An arginine on a loop between two helical stretches marked this site on the DUF3489 domain-containing protein, placing a positive charge beside a small nonpolar patch. The binder was a nanobody.

Target sequence: MAKATKKTSTNKSAARPKPAQKAGKQPTKAHPDKKSAQVLQLLRRPQGATISELSIATTWQPHSVRGFLSGTVKKRYGLKLTGEVVDGTRHYRVPA

Starting nanobody: EVQLVESGGGLVQAGGSLRLSCVASGITVRESRLAWYRQPPGNERDWVATIVFDIIMYADSVKGRFTVSRDNAKNTLYLQMNSLEPEDTATYYCWDEIRKIWGQGTLVTVSS

Computed backbone of the complex, before any changes:
């Protein structure tokens, strides 16, 4: 006796909860970058960079950015790091 | 609720050009570290390019052929792809490195 089984396997999901944010895994073939070089590139702009911009560029916390400026840029690299307040915000710069 | 939505993928002949868009919401593209990645069929996602402020970086395999840009008023990241080759066939993704968010991807197929 052949029984034709009609399966309506329509995968109807009722309203799915909308994810507010999709966190994904960091790619395994990561971007080959050096955050230190990116910091220097921003510091060498005519306008320099703020701590907030450097934090965004590196994905580092502000205190790590400050430590890098004082410990690495000034001391290890021996570069002249200057600062100027522009519209209430300090911009850091490395002159040529 | 951060979202990245890619578009502009399609079928194109080798030597052709295509421009991809990544429309962002919940973030400001001007103040984000964003990247393009691509996943060839059956392979891992490979880095293509990164943009943050005035810094733009490209993978060696796409330098000179691909250009990243932003339109801050439309909160959109672009990838202009020129001189396309069959090896560029992949699903292309936008990535927010700060928030660890992928877009859904847009498929690019380059035929011989």
């Amino acid at each position: 006796m052949a029984k034709a089984t009609k399966k309506t396997s329509t995968n109807k999901s009722a309203a799915r909860p909308k994810p507010a944010q999709k966190a994904g895994k960091q790619p395994t073939k990561a971007h080959p970058d050096k955050k230190s070089a990116q910091v220097l590139q921003l510091l060498r702009r005519p306008q320099g960079a703020t701590i907030s911009e450097l934090s965004i560029a590196t994905t580092w916390q502000p205190h790590s950015v400050r430590g890098f400026l004082s410990g690495t840029v000034k001391k290890r690299y021996g570069l002249k790091l200057t600062g100027e307040v522009v519209d209430g915000t300090r911009h850091y710069r490395v002159p040529a | 609720e951060v979202q990245l939505v890619e578009s502009g993928g399609g079928l194109v002949q080798a030597g052709g050009s295509l421009r991809l868009s990544c429309v962002a919401s919940g973030i400001t593209v001007r103040e984000s570290r964003l990247a393009w990645y691509r996943q060839p069929p059956g392979n891992e996602r490979d880095w293509v390019a990164t943009i943050v402020f005035d810094i733009i970086m490209y993978a060696d395999s796409v330098k000179g052929r691909f250009t990243v840009s932003r339109d801050n008023a439309k909160n959109t990241l672009y990838l202009q792809m020129n001189s396309l080759e069959p090896e560029d066939t992949a699903t292309y993704y936008c990535w927010d490195e700060i928030r660890k968010i992928w877009g859904q991807g847009t498929l690019v197929t380059v035929s011989s």

Every structure here was computed, and every verdict on binding was predicted from a modelled interface rather than measured. Numbering runs sequentially along each chain, not by an antibody scheme, and residues are the nanobody's unless assigned to the target.

Initially, CDR2 covered the helices, with Phe53 against target Leu42, Glu53 and Ile56, and Asp54 paired with that arginine, target Arg45. Each variant was built from and compared with the reference, the best design so far.

The first variant changed threonine 50 to glycine, phenylalanine 53 to asparagine and isoleucine 101 to aspartate, and was predicted to destabilize the complex greatly. No reliable pose emerged. Losing the CDR2 ring, or CDR3's contact with target Gln21 and Lys22, may have contributed.

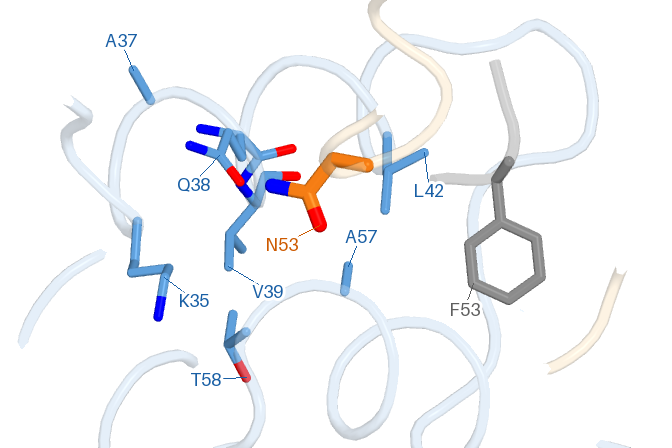
Phenylalanine 53 to asparagine, overlaid on the earlier pose near target Gln38 and Leu42, with the old side chain gray, the new one orange and target residues blue. Here and below, any dashes link polar atoms that lie close in one sampled model; the text goes by what most predictions agree on, which may be fewer bonds.

Changing valine 52 to leucine, aspartate 54 to glutamate and isoleucine 101 to leucine was predicted to destabilize the complex. Leu52 kept target Ala57 but lost target Ile56, suggesting a poorer fit. Glu54 retained the salt bridge to target Arg45 without the close packing, while Leu101 kept the old contacts.

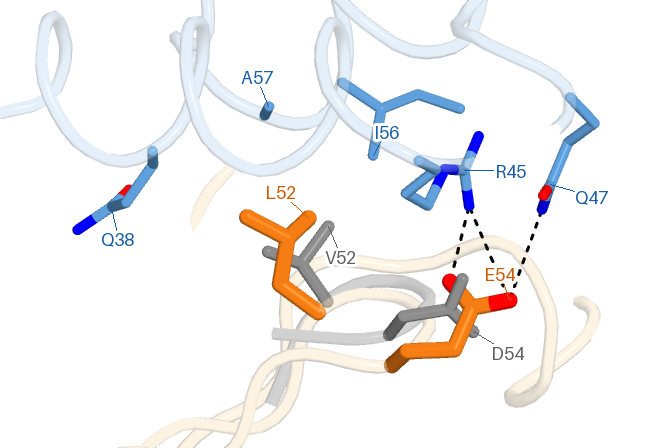
Aspartate 54 to glutamate and valine 52 to leucine, with target Arg45, Ile56 and Ala57.

Methionine 57 to tyrosine, with isoleucine 98 to arginine, left predicted stability about the same. Tyr57 in CDR2 added a hydrogen bond to target Gln38, but in the shifted pose CDR3's Arg98 lost target Ile56 and framework Trp47 lost target Pro32. Gain and losses may have cancelled, and the reference stood.

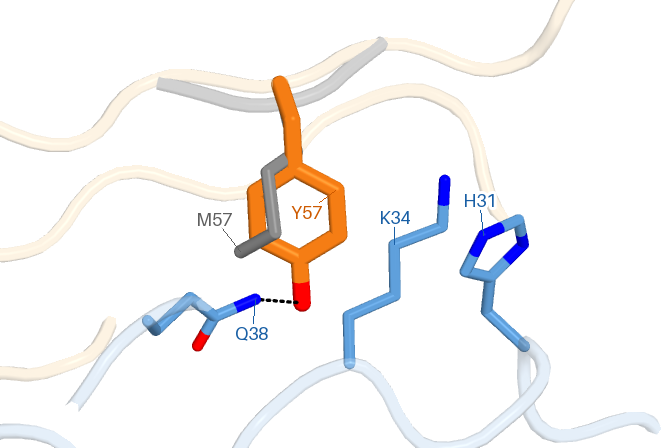
Methionine 57 to tyrosine near target His31 and Gln38, with the old binder overlaid on the new pose.

Arginine 33 to lysine, aspartate 54 to glutamate and lysine 100 to arginine were together predicted to stabilize the complex. In CDR1, Lys33 kept the salt bridge to target Asp33 and hydrogen bonds to the target's Gln38 and Ala57 backbone, but no longer sat near target Lys35, plausibly easing repulsion. Glu54 still held target Arg45, although Arg100 lost a backbone hydrogen bond to target Gly24 and Glu97 left target Thr59. All three substitutions entered the reference.

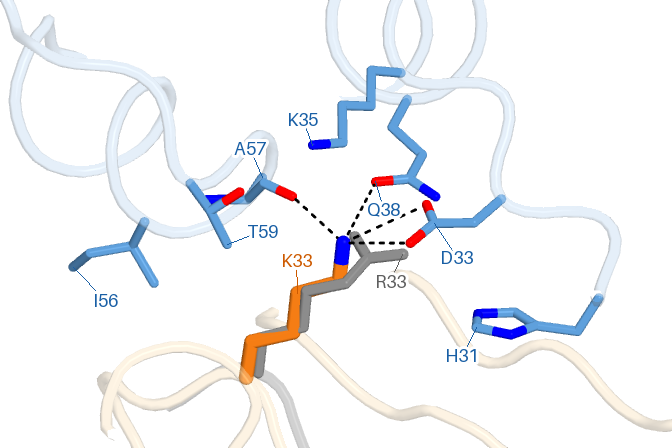
Arginine 33 to lysine among target Asp33, Lys35, Gln38 and Ala57.

In CDR3, glutamate 97 to tyrosine, arginine 100 to isoleucine and isoleucine 101 to tyrosine brought a large predicted destabilization. The nanobody could not be placed confidently. Glu97 had lain near like-charged target Asp33 and the others only grazed the target, so the old contacts did not explain this.

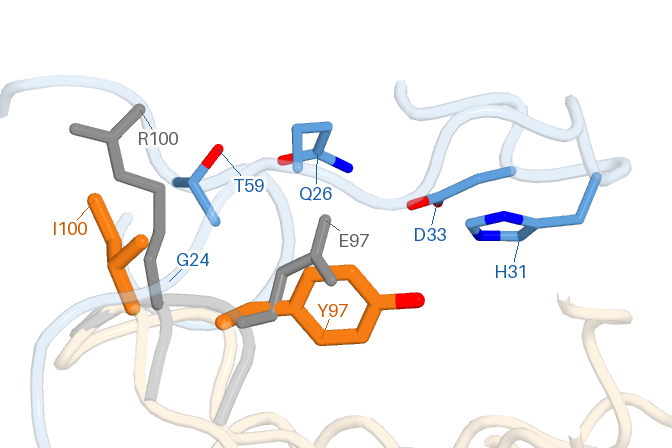
Arginine 100 to isoleucine and glutamate 97 to tyrosine, overlaid on the earlier pose near target Gly24 and Asp33.

A variant with isoleucine 55 to leucine, glutamate 97 to histidine and isoleucine 98 to valine was predicted to stabilize the complex, and became the reference. Leu55 in CDR2 still rested against target Gln38, Gln41 and Leu42, and Val98 against target Ile56. His97 removed a negative charge near target Asp33, and as the pose moved, Glu54 gained a hydrogen bond to target Gln47. Either could have helped.

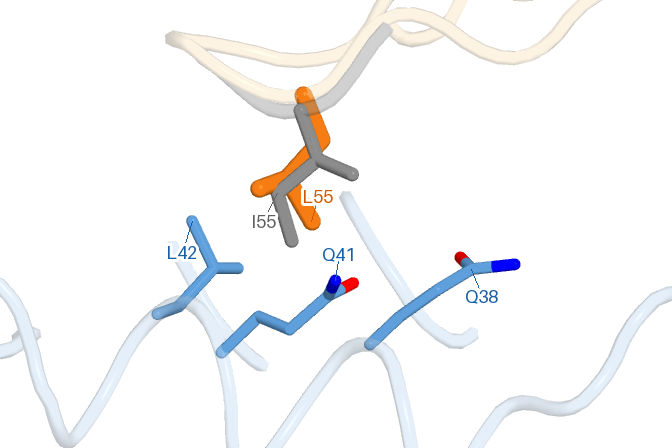
Isoleucine 55 to leucine beside target Gln38, Gln41 and Leu42.

Serine 32 to isoleucine, paired with phenylalanine 53 to lysine, was predicted to destabilize the complex severely, leaving no dependable pose. Ser32 had only brushed target Ile56, so the likelier cause was a charge replacing the ring on the nonpolar patch.

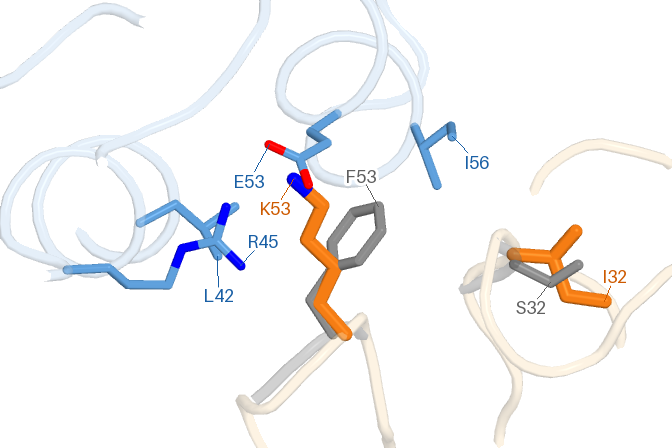
Phenylalanine 53 to lysine and serine 32 to isoleucine, overlaid on the earlier pose near target Leu42 and Ile56.

Next came glutamate 31 to aspartate, phenylalanine 53 to tyrosine and arginine 100 to glycine, predicted to destabilize the complex strongly. The pose shifted, Tyr53 lost target Leu42, and Glu54 lost its bond to target Gln47, though Gly100 recovered the backbone bond to target Gly24. The patch may tolerate even an added hydroxyl poorly.

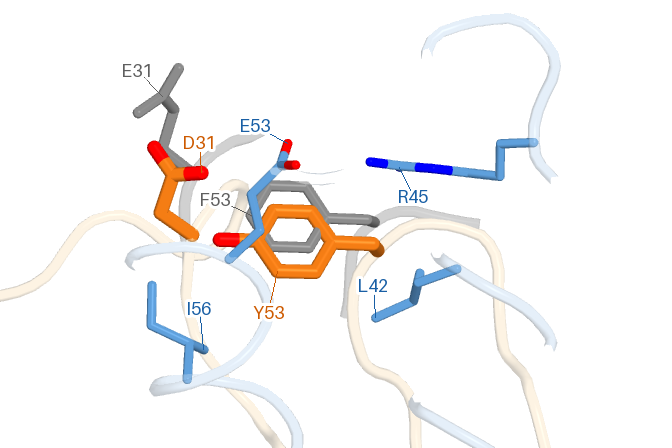
Phenylalanine 53 to tyrosine and glutamate 31 to aspartate, with target Leu42, Glu53 and Ile56.

With phenylalanine 53 to leucine and arginine 100 to proline, the complex was predicted to be far less stable. Both Leu53 and Val98 lost target Ile56 as the nanobody moved, although Val52 gained it. Position 100 had no steady contact before or after. Leucine perhaps lacked the ring's reach.

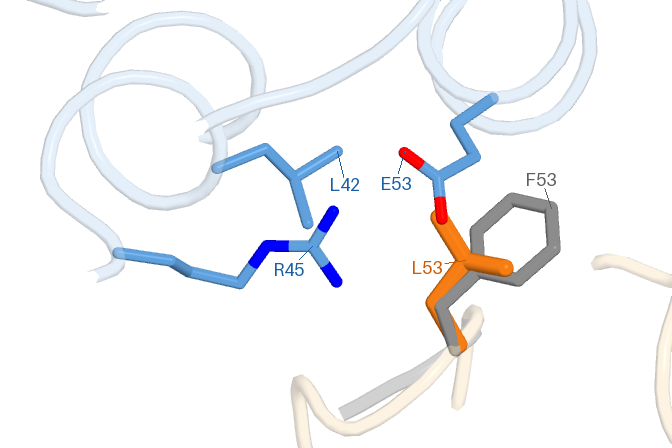
Phenylalanine 53 to leucine near target Leu42 and Glu53, with the old binder overlaid on the new pose.

Within CDR2, valine 52 to isoleucine and alanine 59 to histidine were predicted to destabilize the complex greatly. Ile52 kept target Ala57 and reached target Gln38, which Leu55 lost, while position 59 stayed unengaged. Extra bulk at 52 may have displaced the loop.

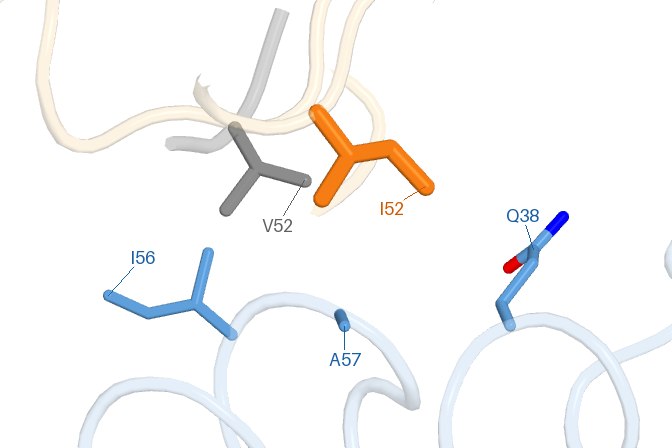
Valine 52 to isoleucine beside target Gln38, Ile56 and Ala57.

For serine 32 to arginine, valine 98 to aspartate and arginine 99 to glycine, the prediction was a heavily destabilized complex. In an altered pose, Asp98 gave up target Ile56, as might be expected of a carboxylate facing hydrocarbon. Position 32 still skimmed that residue, and 99 had no steady partner.

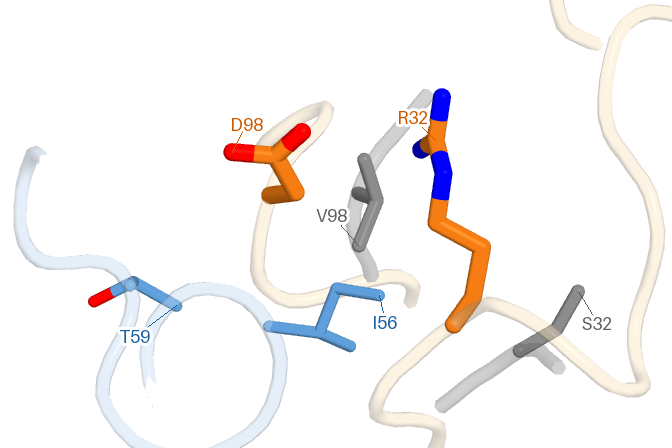
Valine 98 to aspartate and serine 32 to arginine, with target Ile56 and Thr59.

In CDR1, glutamate 31 to methionine and serine 32 to threonine were predicted to stabilize the complex, and both were carried forward. The pose shifted, but each position only grazed target Ile56 before and after, so the contacts left the gain unexplained.

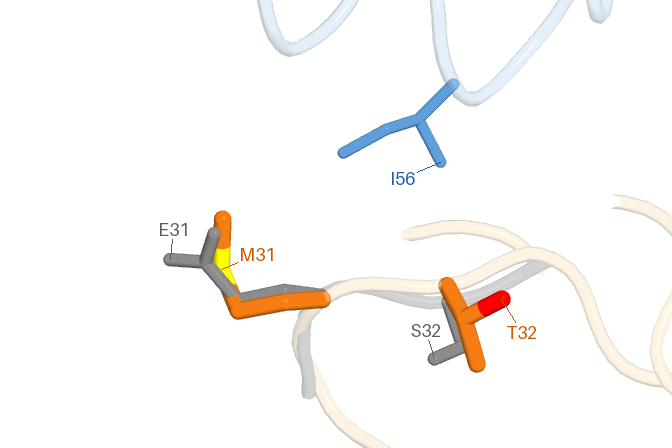
Glutamate 31 to methionine and serine 32 to threonine near target Ile56, with the old binder overlaid on the new pose.

Combining leucine 55 to methionine, histidine 97 to tyrosine and isoleucine 101 to aspartate was predicted to destabilize the complex sharply. Met55 kept the same partners, Tyr97 made only glancing contacts and Asp101 no steady ones. The nanobody moved, bringing Trp95 onto target Pro27 but taking Val98 off target Ile56, possibly a costly exchange.

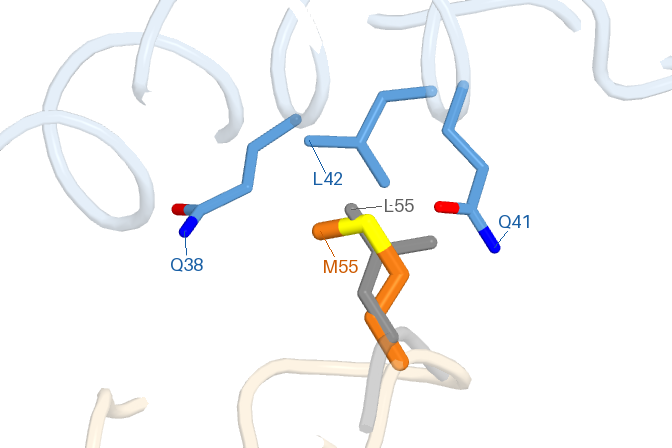
Leucine 55 to methionine beside target Gln38, Gln41 and Leu42.

Threonine 32 to serine, phenylalanine 53 to arginine and arginine 100 to glutamine gave a large predicted destabilization and no trustworthy pose. Of the replaced residues only Phe53 had been firmly engaged, again suggesting that a charge could not stand in for it.

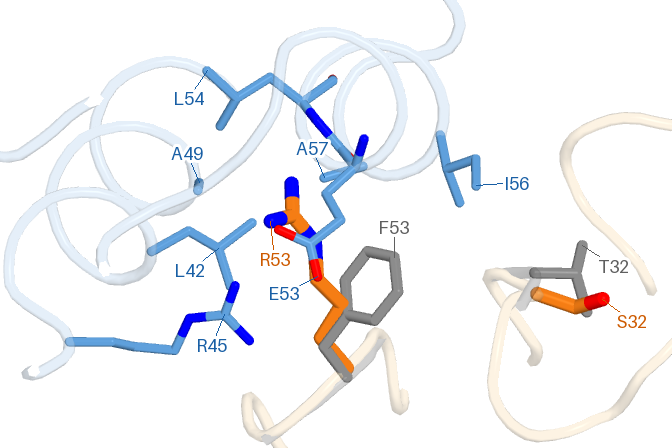
Phenylalanine 53 to arginine and threonine 32 to serine, overlaid on the earlier pose near target Leu42, Glu53 and Ile56.

Switching phenylalanine 53 to histidine and valine 98 to threonine was predicted to destabilize the complex severely, and the placement became uncertain. Both substitutions roughly preserved shape while adding polarity where target Ile56 had been covered, so shape alone was probably insufficient.

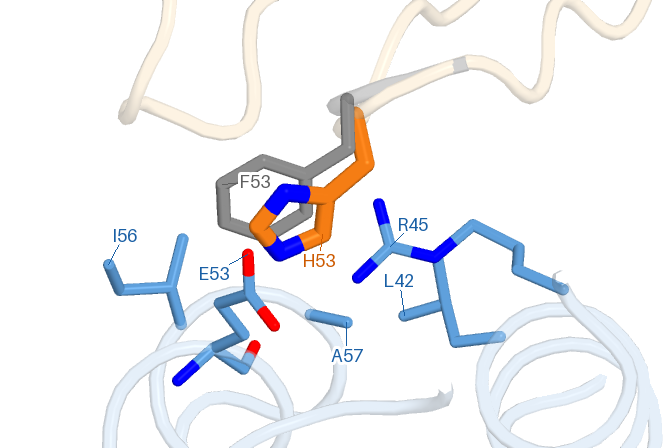
Phenylalanine 53 to histidine, overlaid on the earlier pose near target Leu42, Glu53 and Ile56.

Valine 52 to threonine and leucine 55 to arginine were predicted to destabilize the complex greatly, with no settled pose. The former residues had lain against target Ala57 and around target Leu42 respectively, where burying a hydroxyl and a charge was presumably costly.

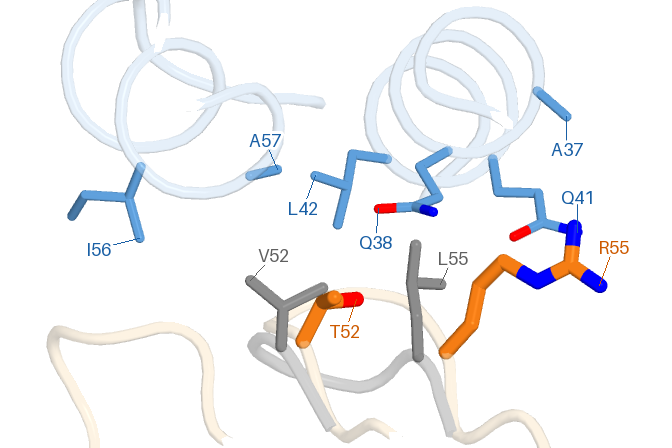
Leucine 55 to arginine and valine 52 to threonine, overlaid on the earlier pose near target Gln38, Leu42 and Ala57.

Changing methionine 31 to aspartate, lysine 33 to alanine and histidine 97 to leucine made the predicted complex far less stable, and its geometry unreliable. Alanine could not supply lysine's hydrogen bonds to the target's Gln38 and Ala57 backbone, a plausible cause given the other positions' light contacts.

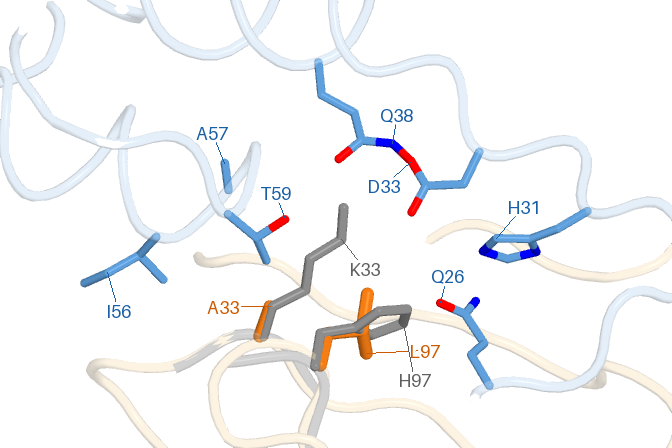
Lysine 33 to alanine and histidine 97 to leucine, overlaid on the earlier pose near target Gln38, Ala57 and Thr59.

A variant with threonine 50 to valine, phenylalanine 53 to tyrosine and arginine 100 to lysine was predicted to destabilize the complex strongly. It yielded no convincing pose. Neither Thr50 nor Arg100 had held a steady contact, so suspicion again fell on the tyrosine.

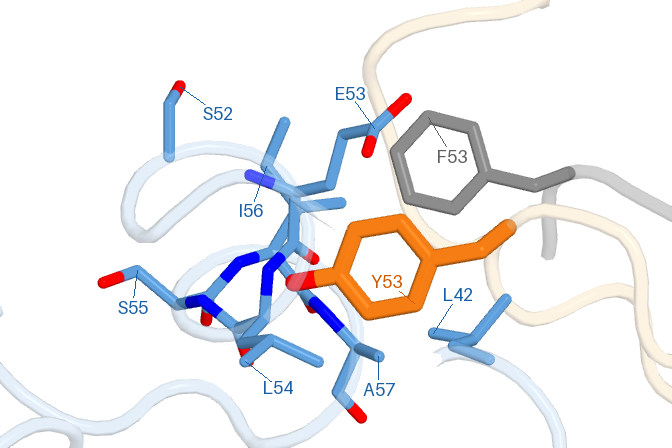
Phenylalanine 53 to tyrosine, overlaid on the earlier pose near target Leu42, Glu53 and Ile56.

The best design carried Met31, Thr32, Lys33, Glu54, Leu55, His97, Val98 and Arg100. Its interface was confidently modelled, and its complex was predicted to be far more stable than the starting one.

Final nanobody: EVQLVESGGGLVQAGGSLRLSCVASGITVRMTKLAWYRQPPGNERDWVATIVFELIMYADSVKGRFTVSRDNAKNTLYLQMNSLEPEDTATYYCWDHVRRIWGQGTLVTVSS

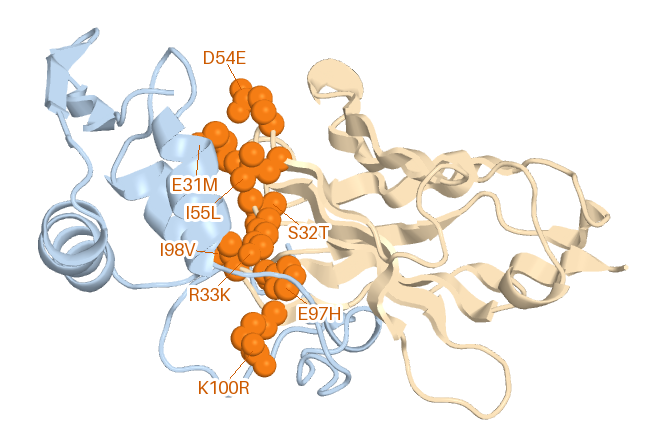
The whole final complex, with the target pale blue, the nanobody pale orange and side chains that differ from the start as orange spheres.

The predictions favored a closely fitted nonpolar surface: phenylalanine at 53 across target Leu42, Glu53 and Ile56, a compact valine at 52 against target Ala57, and aliphatic residues at 55 and 98 against target Leu42 and Ile56 respectively, with Met57 beside target Gln38. Around that core they favored lysine at 33, bonding to the target's Gln38 and Ala57 backbone, and an acid at 54 for target Arg45. They disfavored every tested replacement of Phe53, extra bulk at 52 and, generally, polar side chains at 52, 55 or 98, although one variant with Arg98 broke even. Avoiding like charges near target Asp33 and Lys35 also accompanied gains. Because substitutions always came in groups, each of these preferences remained an inference.